# A minibinder against a beta-lactamase

The target is a beta-lactamase from a Cyclobacteriaceae bacterium.

Target sequence: MPSVTFDKSHELNFNGVTIVCDYFGGGHTPDNITIWIPSRKILFGGCLVKSLDSRNLGNIEDAVISDWAETVSNLKESYQSALIVVPGHGRIGGAELLTHTIELATAAKNSDN

Starting binder sequence: MSEEERRKRIARELLEKIFELVRIEDPEAAEEKMREIAELATRVNFSDFVDVQAEVAREARRR

A model of the two together, with the target as the first chain:
């Protein structure tokens, strides 16, 4: 059966700064967003994205574990040009944080039974 | 304050901090601002971001 996911993207210009807000699907919460700032090539993942120091997904009380890896995979595909990737907590890095998060989320999904 | 109004206020703060970030030249100050933005981004949803943009833009133009 096909999975139903909705990608939403909203671009705005705030006083000459272009800002892109995206919803790629559930992860840390059912409605977590990401923020892209093209002028600085910075991608803000919030708690959807984990730092390299994180060994697990952290607080998953509201998480959509089943979707999280796909959500971040779509994020990664969309923002291959990101220079800086900012997690919700911990050390800032680059695209490797997205790969790391996908690995953590995949492991969490597989360990559910 | 309603939960929706709280999220809209947070979304407004998020936009203002992004505006500040792009003007920061000092790398350490920029990193601190990025951490603030990342934390706020976990507390808003897509519709909050869309709904508040006109209000924040209007206020920025009034200077």
């Amino acid at each position: 059966m096909p999975s139903v996911t909705f990608d939403k993207s909203h671009e705005l210009n705030f006083n000459g700064v272009t800002i892109v807000c995206d919803y790629f699907g559930g992860g840390h919460t059912p409605d977590n967003i990401t923020i892209w700032i093209p002028s600085r090539k910075i991608l803000f993942g919030g708690c959807l994205v984990k730092s390299l120091d994180s060994r697990n997904l952290g607080n998953i009380e509201d998480a959509v574990i089943s979707d999280w890896a796909e959500t971040v995979s779509n994020l990664k595909e969309s923002y291959q040009s990101a220079l800086i990737v900012v997690p919700g907590h911990g050390r800032i890095g680059g695209a490797e944080l997205l790969t790391h998060t996908i690995e953590l989320a995949t492991a969490a999904k597989n360990s559910d039974n | 304050m309603s939960e929706e109004e709280r999220r809209k206020r947070i979304a407004r703060e998020l936009l203002e901090k992004i505006f500040e970030l792009v003007r920061i030249e000092d790398p350490e100050a920029a990193e601190e601002k990025m951490r603030e933005i990342a934390e706020l981004a976990t507390r808003v949803n897509f519709s909050d971001f869309v709904d508040v943009q006109a209000e924040v833009a209007r206020e920025a133009r009034r200077r």

All structures and binding outcomes described here come from computation, not measurement.

## The start of helix 3 and the end of helix 1

The first mutant combines N45Y and F46W. In the parent, the best design so far, loop residue Asn45 touches target Asp31, while Phe46 in helix 3 lies against target Lys8, Ser9, His10, Cys21, Asp22 and Tyr23. Predicted affinity is lower. Tyr45 finds no stable partner, and Trp46 gives up target Ser9, His10 and Tyr23 while reaching Ile33. The larger ring may fit poorly, though either change could be responsible.

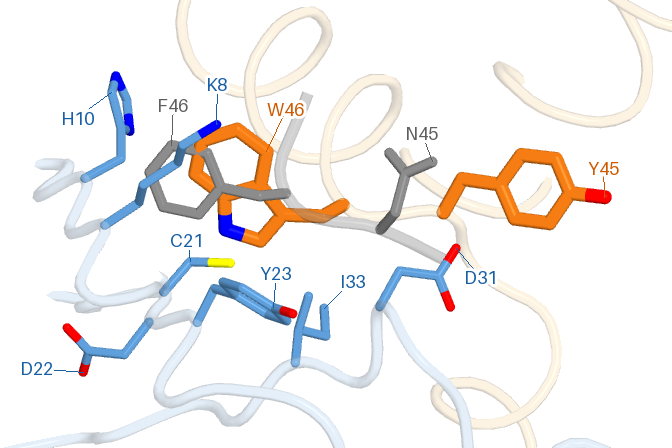
F46W and N45Y near target His10, Tyr23 and Asp31, with old side chains gray, new ones orange and target residues blue. Throughout, dashed lines are the polar contacts of just the one model drawn; the discussion ignores those that don't recur across predictions.

F19L and R23Q both alter helix 1, where Phe19 meets target Phe14, Asn15 and Val17, and Arg23 has no lasting contact. Predicted affinity is essentially unchanged, and the parent stays. Leu19 keeps the same partners and Gln23 only grazes target Arg40, so an aliphatic side chain seems adequate at 19.

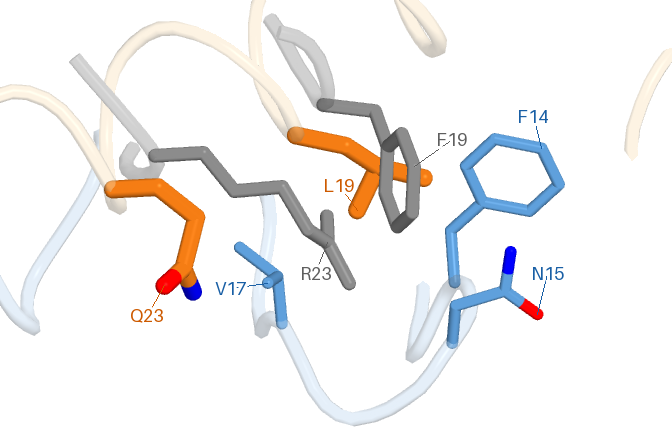
F19L and R23Q with target Phe14, Asn15 and Val17.

F46T and F49Y change Phe46 along with Phe49, which rests on target His10, Leu12, Ile19, Cys21 and Ile35. The pair is expected to reduce affinity. Thr46 merely brushes target Ile33, and Tyr49 sits on Cys21, Ile33 and Ile35, away from His10, Leu12 and Ile19. Threonine is probably too small to cover the patch, and the tyrosine hydroxyl may also suit its nonpolar surroundings poorly.

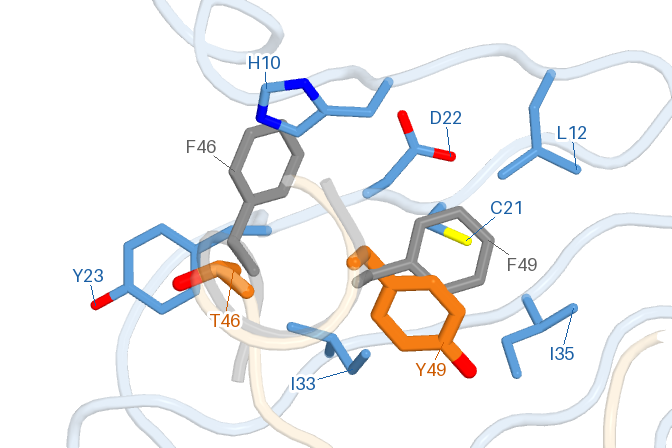
F46T and F49Y among target His10, Cys21, Tyr23 and Ile35.

## Helices 1 and 2

V22L replaces a helix 1 valine touching target Val17, and T42D a helix 2 threonine against the target's Gly46–Cys47 loop. This mutant is more likely to bind, by the model, and becomes the parent. Leu22 keeps target Val17, packs against Arg40 and takes over the backbone hydrogen bond to it from binder Leu21. Asp42 adds a hydrogen bond to the target Cys47 backbone. Longer nonpolar reach and a well-placed acceptor could each contribute.

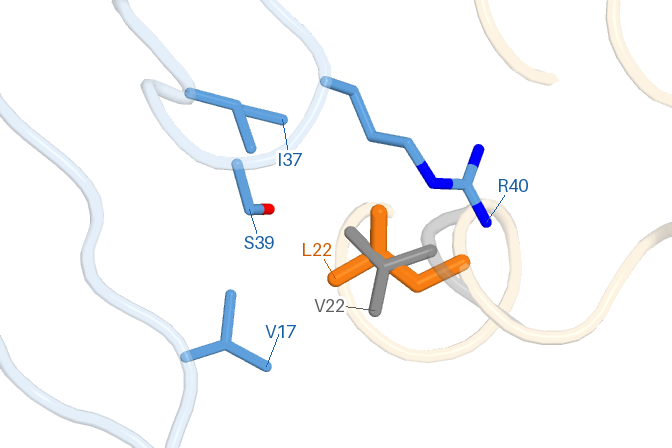
V22L with target Val17, Ile37, Ser39 and Arg40.

L22Q alters that new leucine, beside target Val17 and Arg40, and E31M a helix 2 glutamate lying on target Ile92. The changes are predicted to impair binding severely. Gln22 keeps target Val17 but trades Arg40 for a hydrogen bond to Ser39, while Met31 stays on Ile92. Elsewhere, binder Leu14 and Phe49 lose packing. An amide may be a poor substitute for leucine here, but losing the charge at 31 could also matter.

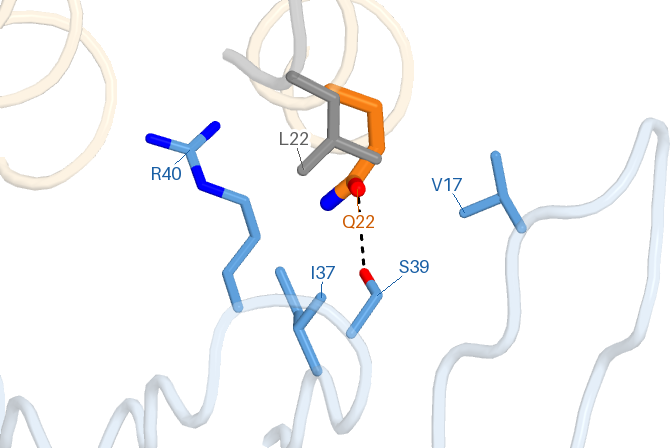
L22Q with target Val17, Ser39 and Arg40.

## Helix 3 along the target's strand

Q53M and A57E lie a turn apart. Gln53 hydrogen-bonds to target His10 and packs against it and Leu12, whereas Ala57 makes no steady contact. Predicted affinity is higher, and both changes are carried forward. Met53 spans target His10, Glu11, Leu12 and Ile19, and Glu57 reaches Leu12, although binder Phe49 withdraws from His10, Leu12 and Ile19. Covering this largely nonpolar strand surface with longer side chains plausibly outweighs the lost hydrogen bond.

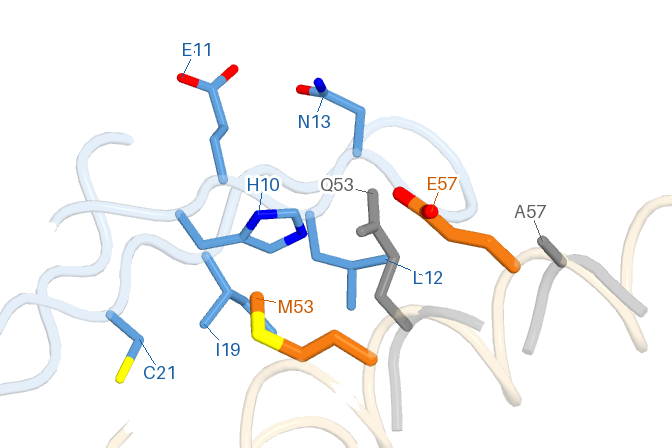
Q53M and A57E with target His10, Glu11, Leu12 and Ile19.

In the mutant carrying V56Q and E57L, the replaced residues touch target Phe14 and Leu12, respectively. The model sees little difference in binding, so neither change is kept. Gln56 and Leu57 retain those partners, which suggests that position 57 contributes through its carbon chain more than its charge.

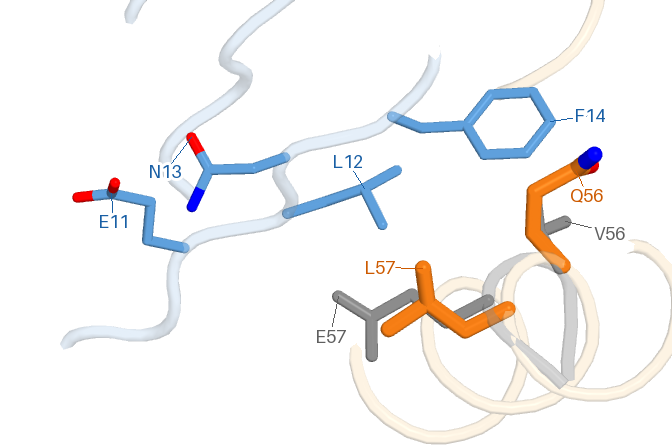
E57L and V56Q with target Leu12 and Phe14.

E31K and E57M remove the glutamates resting on target Ile92 and Leu12. Predicted affinity is much lower. Met57 still covers Leu12, but Lys31 scarcely reaches Ile92, and binder Asp42 loses its hydrogen bond to target Cys47. Since leucine was tolerated at 57, the charge reversal at 31 is the likelier cause, perhaps through repulsion by nearby target Arg91.

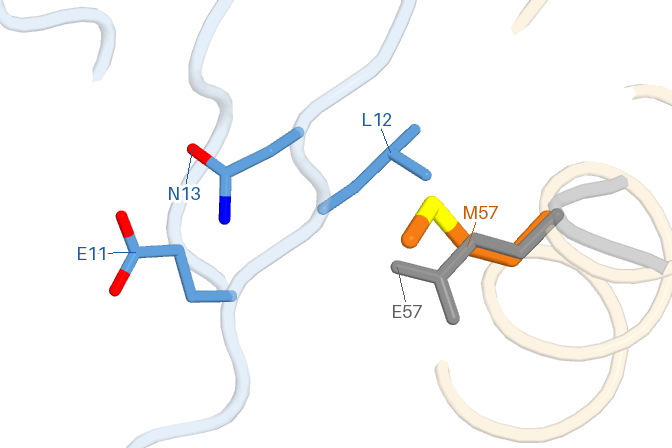
E57M with target Glu11, Leu12 and Asn13.

## The hydrophobic center and its borders

I18M and M34Y act on the middle of the interface. Ile18 in helix 1 contacts target Ile19, Ile35 and Ile37, and Met34 in helix 2 contacts target Ile42, Phe44, Val86 and Ile92. The mutant is far less likely to bind, by the model. Both new residues keep the same partners, so the contacts do not explain the result. A rigid, polar-tipped tyrosine may crowd the site, or methionine may fill isoleucine's space less well.

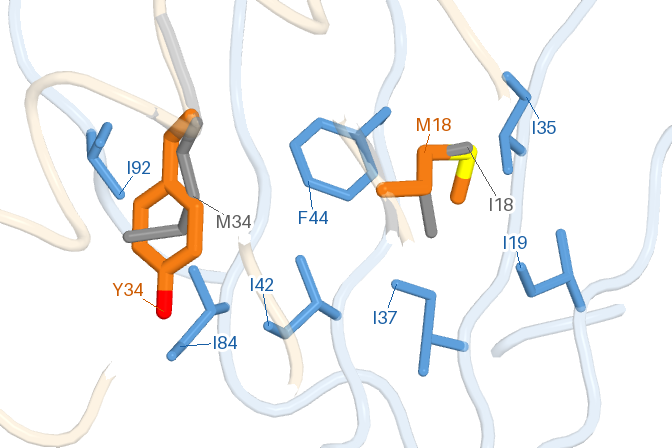
M34Y and I18M with target Ile19, Ile35, Ile37, Ile42, Phe44 and Ile92.

I37H replaces a helix 2 isoleucine on target Phe44, while F46L replaces the ring that stretches from target Lys8 to Tyr23. Together they are expected to reduce affinity sharply. His37 remains on Phe44, but Leu46 touches only target Tyr23 and Ile33, and binder Glu31 and Val44 lose their packing. Both the shrunken footprint at 46 and a polar ring on a nonpolar surface are plausible costs.

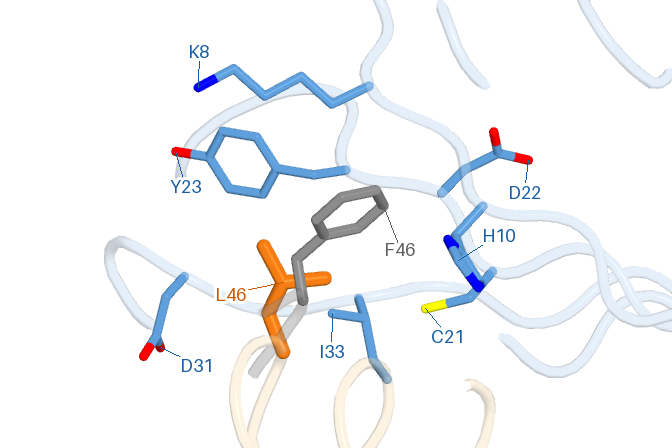
F46L with target Lys8, His10, Tyr23 and Ile33.

L22V restores the original valine in place of the leucine on target Val17 and Arg40, and V50A trims a helix 3 residue on target His10. Predicted affinity holds about level, and the parent is retained. Ala50 still touches His10. Val22 loses Arg40, but binder Leu21 resumes the backbone hydrogen bond. This hints, without proving it, that Asp42 supplied more of the earlier predicted gain than Leu22.

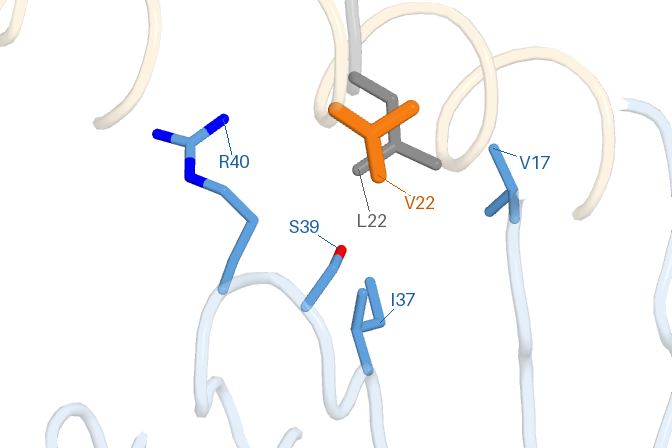
L22V with target Val17, Ile37 and Arg40.

M34L and F49V alter the methionine on target Ile42, Phe44, Val86 and Ile92, and the phenylalanine that now touches target Cys21 and Ile35. No clear change in affinity is predicted, so the parent stands. Leu34 preserves all of methionine's partners, while Val49 keeps only Cys21. Position 34 apparently accepts another aliphatic residue, and the ring at 49 may be dispensable with Met53 covering nearby surface.

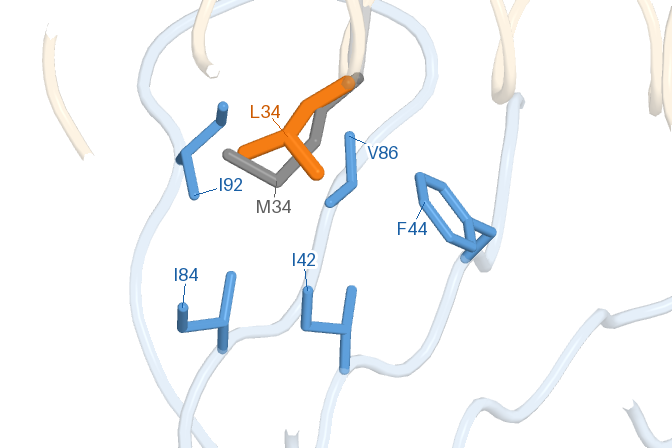
M34L with target Ile42, Phe44, Val86 and Ile92.

## The loops and the edges of the interface

I24P and V44Y fall in the binder's loops, where Ile24 skims target Arg40 and Val44 sits on target Ile33. They are predicted to impair binding greatly. Pro24 has no stable contact, Tyr44 only grazes target Asp31 and Ile33, and binder Leu14, Leu15 and Ile18 lose packing. Proline's constrained backbone or tyrosine's bulk may shift how the helices sit.

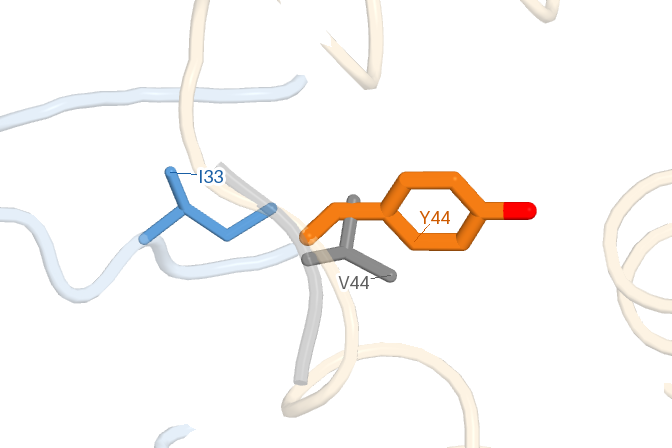
V44Y beside target Ile33.

E57K and A60V modify the far end of helix 3, where Glu57 touches target Leu12 and Ala60 touches target Phe14. Predicted affinity is far lower. Lys57 keeps Leu12 and even hydrogen-bonds to the target Glu11 backbone, but Val60 leaves Phe14, and binder Phe46 slips off target Lys8 and Ser9. A branched residue at 60 may displace the helix, though the charge reversal could share the blame.

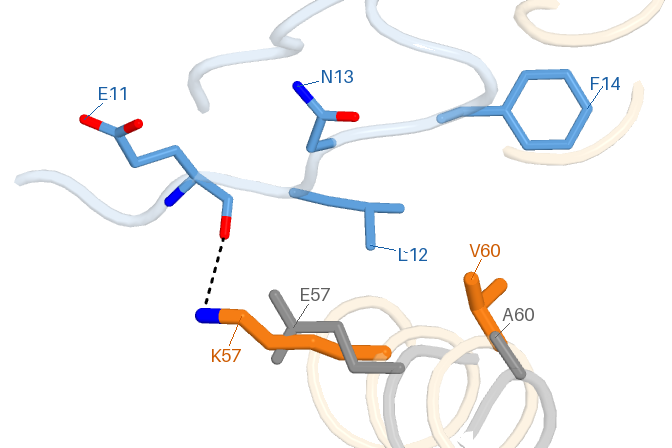
E57K and A60V with target Glu11, Leu12 and Phe14.

L14T shortens a helix 1 leucine on target Ile35, and D42N neutralizes the aspartate bonded to the target Cys47 backbone. The mutant is about as likely to bind, by the model, and is not adopted. Thr14 makes only glancing contact with Ile35, while Asn42 preserves both the packing and the hydrogen bond. That bond therefore seems to matter more than the charge.

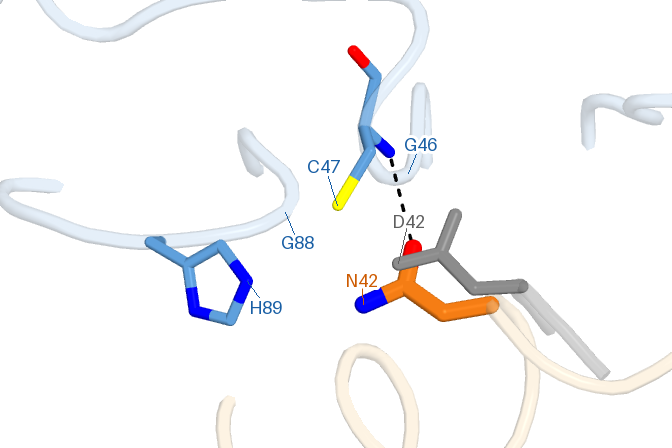
D42N with target Gly46, Cys47, Gly88 and His89.

E31V and F46V put valines in place of the glutamate on target Ile92 and the phenylalanine on the patch around target His10 and Tyr23. The changes are expected to reduce affinity substantially. Val31 hardly reaches Ile92, and Val46 only brushes target Cys21, Asp31, Asn32 and Ile33. Binder Met53 also loses target His10, and Glu57 loses target Leu12. Valine is probably too short for one or both sites.

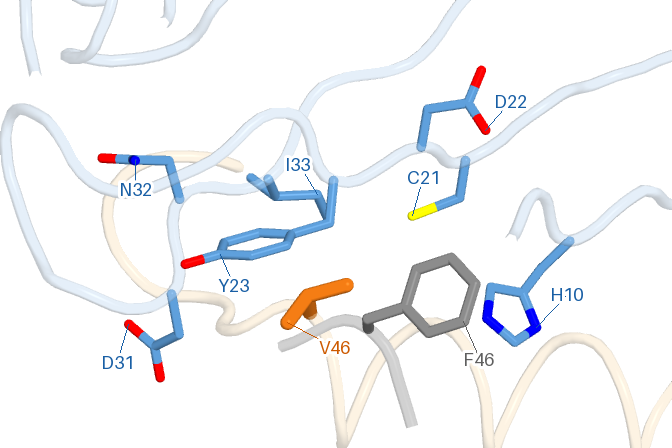
F46V with target His10, Cys21, Tyr23 and Ile33.

A54D and V56Y return to helix 3, where Ala54 has no lasting partner and Val56 touches target Phe14. This pair is expected to enhance affinity, and the mutant becomes the parent. Asp54 hydrogen-bonds to target His10, and Tyr56 covers both Leu12 and Phe14. Binder Phe19 and Leu22 gain nonpolar contacts, although Ala60 leaves target Phe14. The new polar bond and the broader aromatic packing may both help.

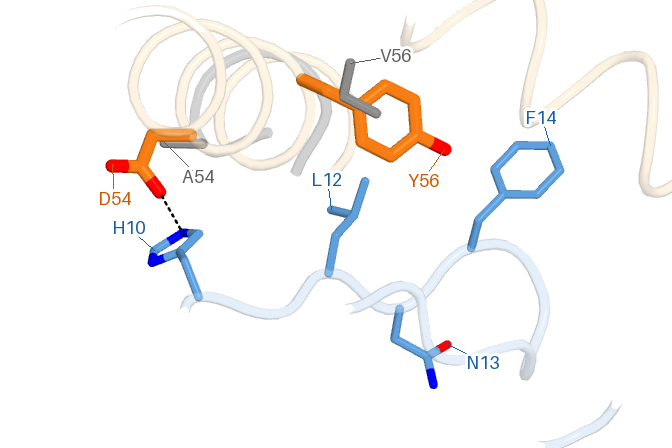
V56Y and A54D with target His10, Leu12 and Phe14.

## What the target asks of a binder

The best design carries V22L, T42D, Q53M, A54D, V56Y and A57E. Its predicted binding is far better than that of the starting design, and its interface is modelled with confidence.

Final binder sequence: MSEEERRKRIARELLEKIFELLRIEDPEAAEEKMREIAELADRVNFSDFVDVMDEYEREARRR

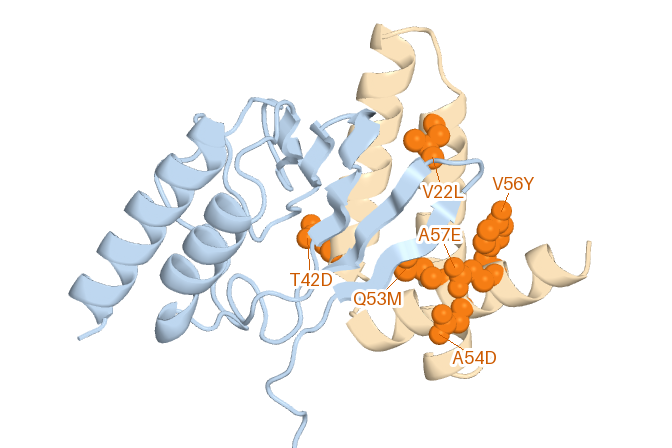
The final complex, with the target pale blue, the binder pale orange and side chains that differ from the start as orange spheres.

Because the changes came in pairs, preferences at single positions are inferences. The predictions favor a nonpolar center, with binder Ile18 on target Ile19 and Ile35, methionine or leucine at 34 on target Ile42, Phe44, Val86 and Ile92, and Ile37 on target Phe44. Phenylalanine or leucine serves at 19, and leucine or valine at 22.

Along helix 3, they favor Phe46 on the patch around target His10, Cys21 and Tyr23, with Met53, Tyr56 and a glutamate or leucine at 57 covering target Leu12 and its neighbors. The favored polar contacts are aspartate or asparagine at 42, accepting a hydrogen bond from the target Cys47 backbone, and Asp54 bonding to target His10. Binder positions 14, 49 and 50 tolerate smaller residues.

The predictions argue against replacing binder Phe46 or Glu31, since every mutant that did so fared worse. They also counsel caution with polar side chains at 22, 34 and 37, methionine at 18, proline at 24, lysine at 57 and added bulk at 44, 45 or 60.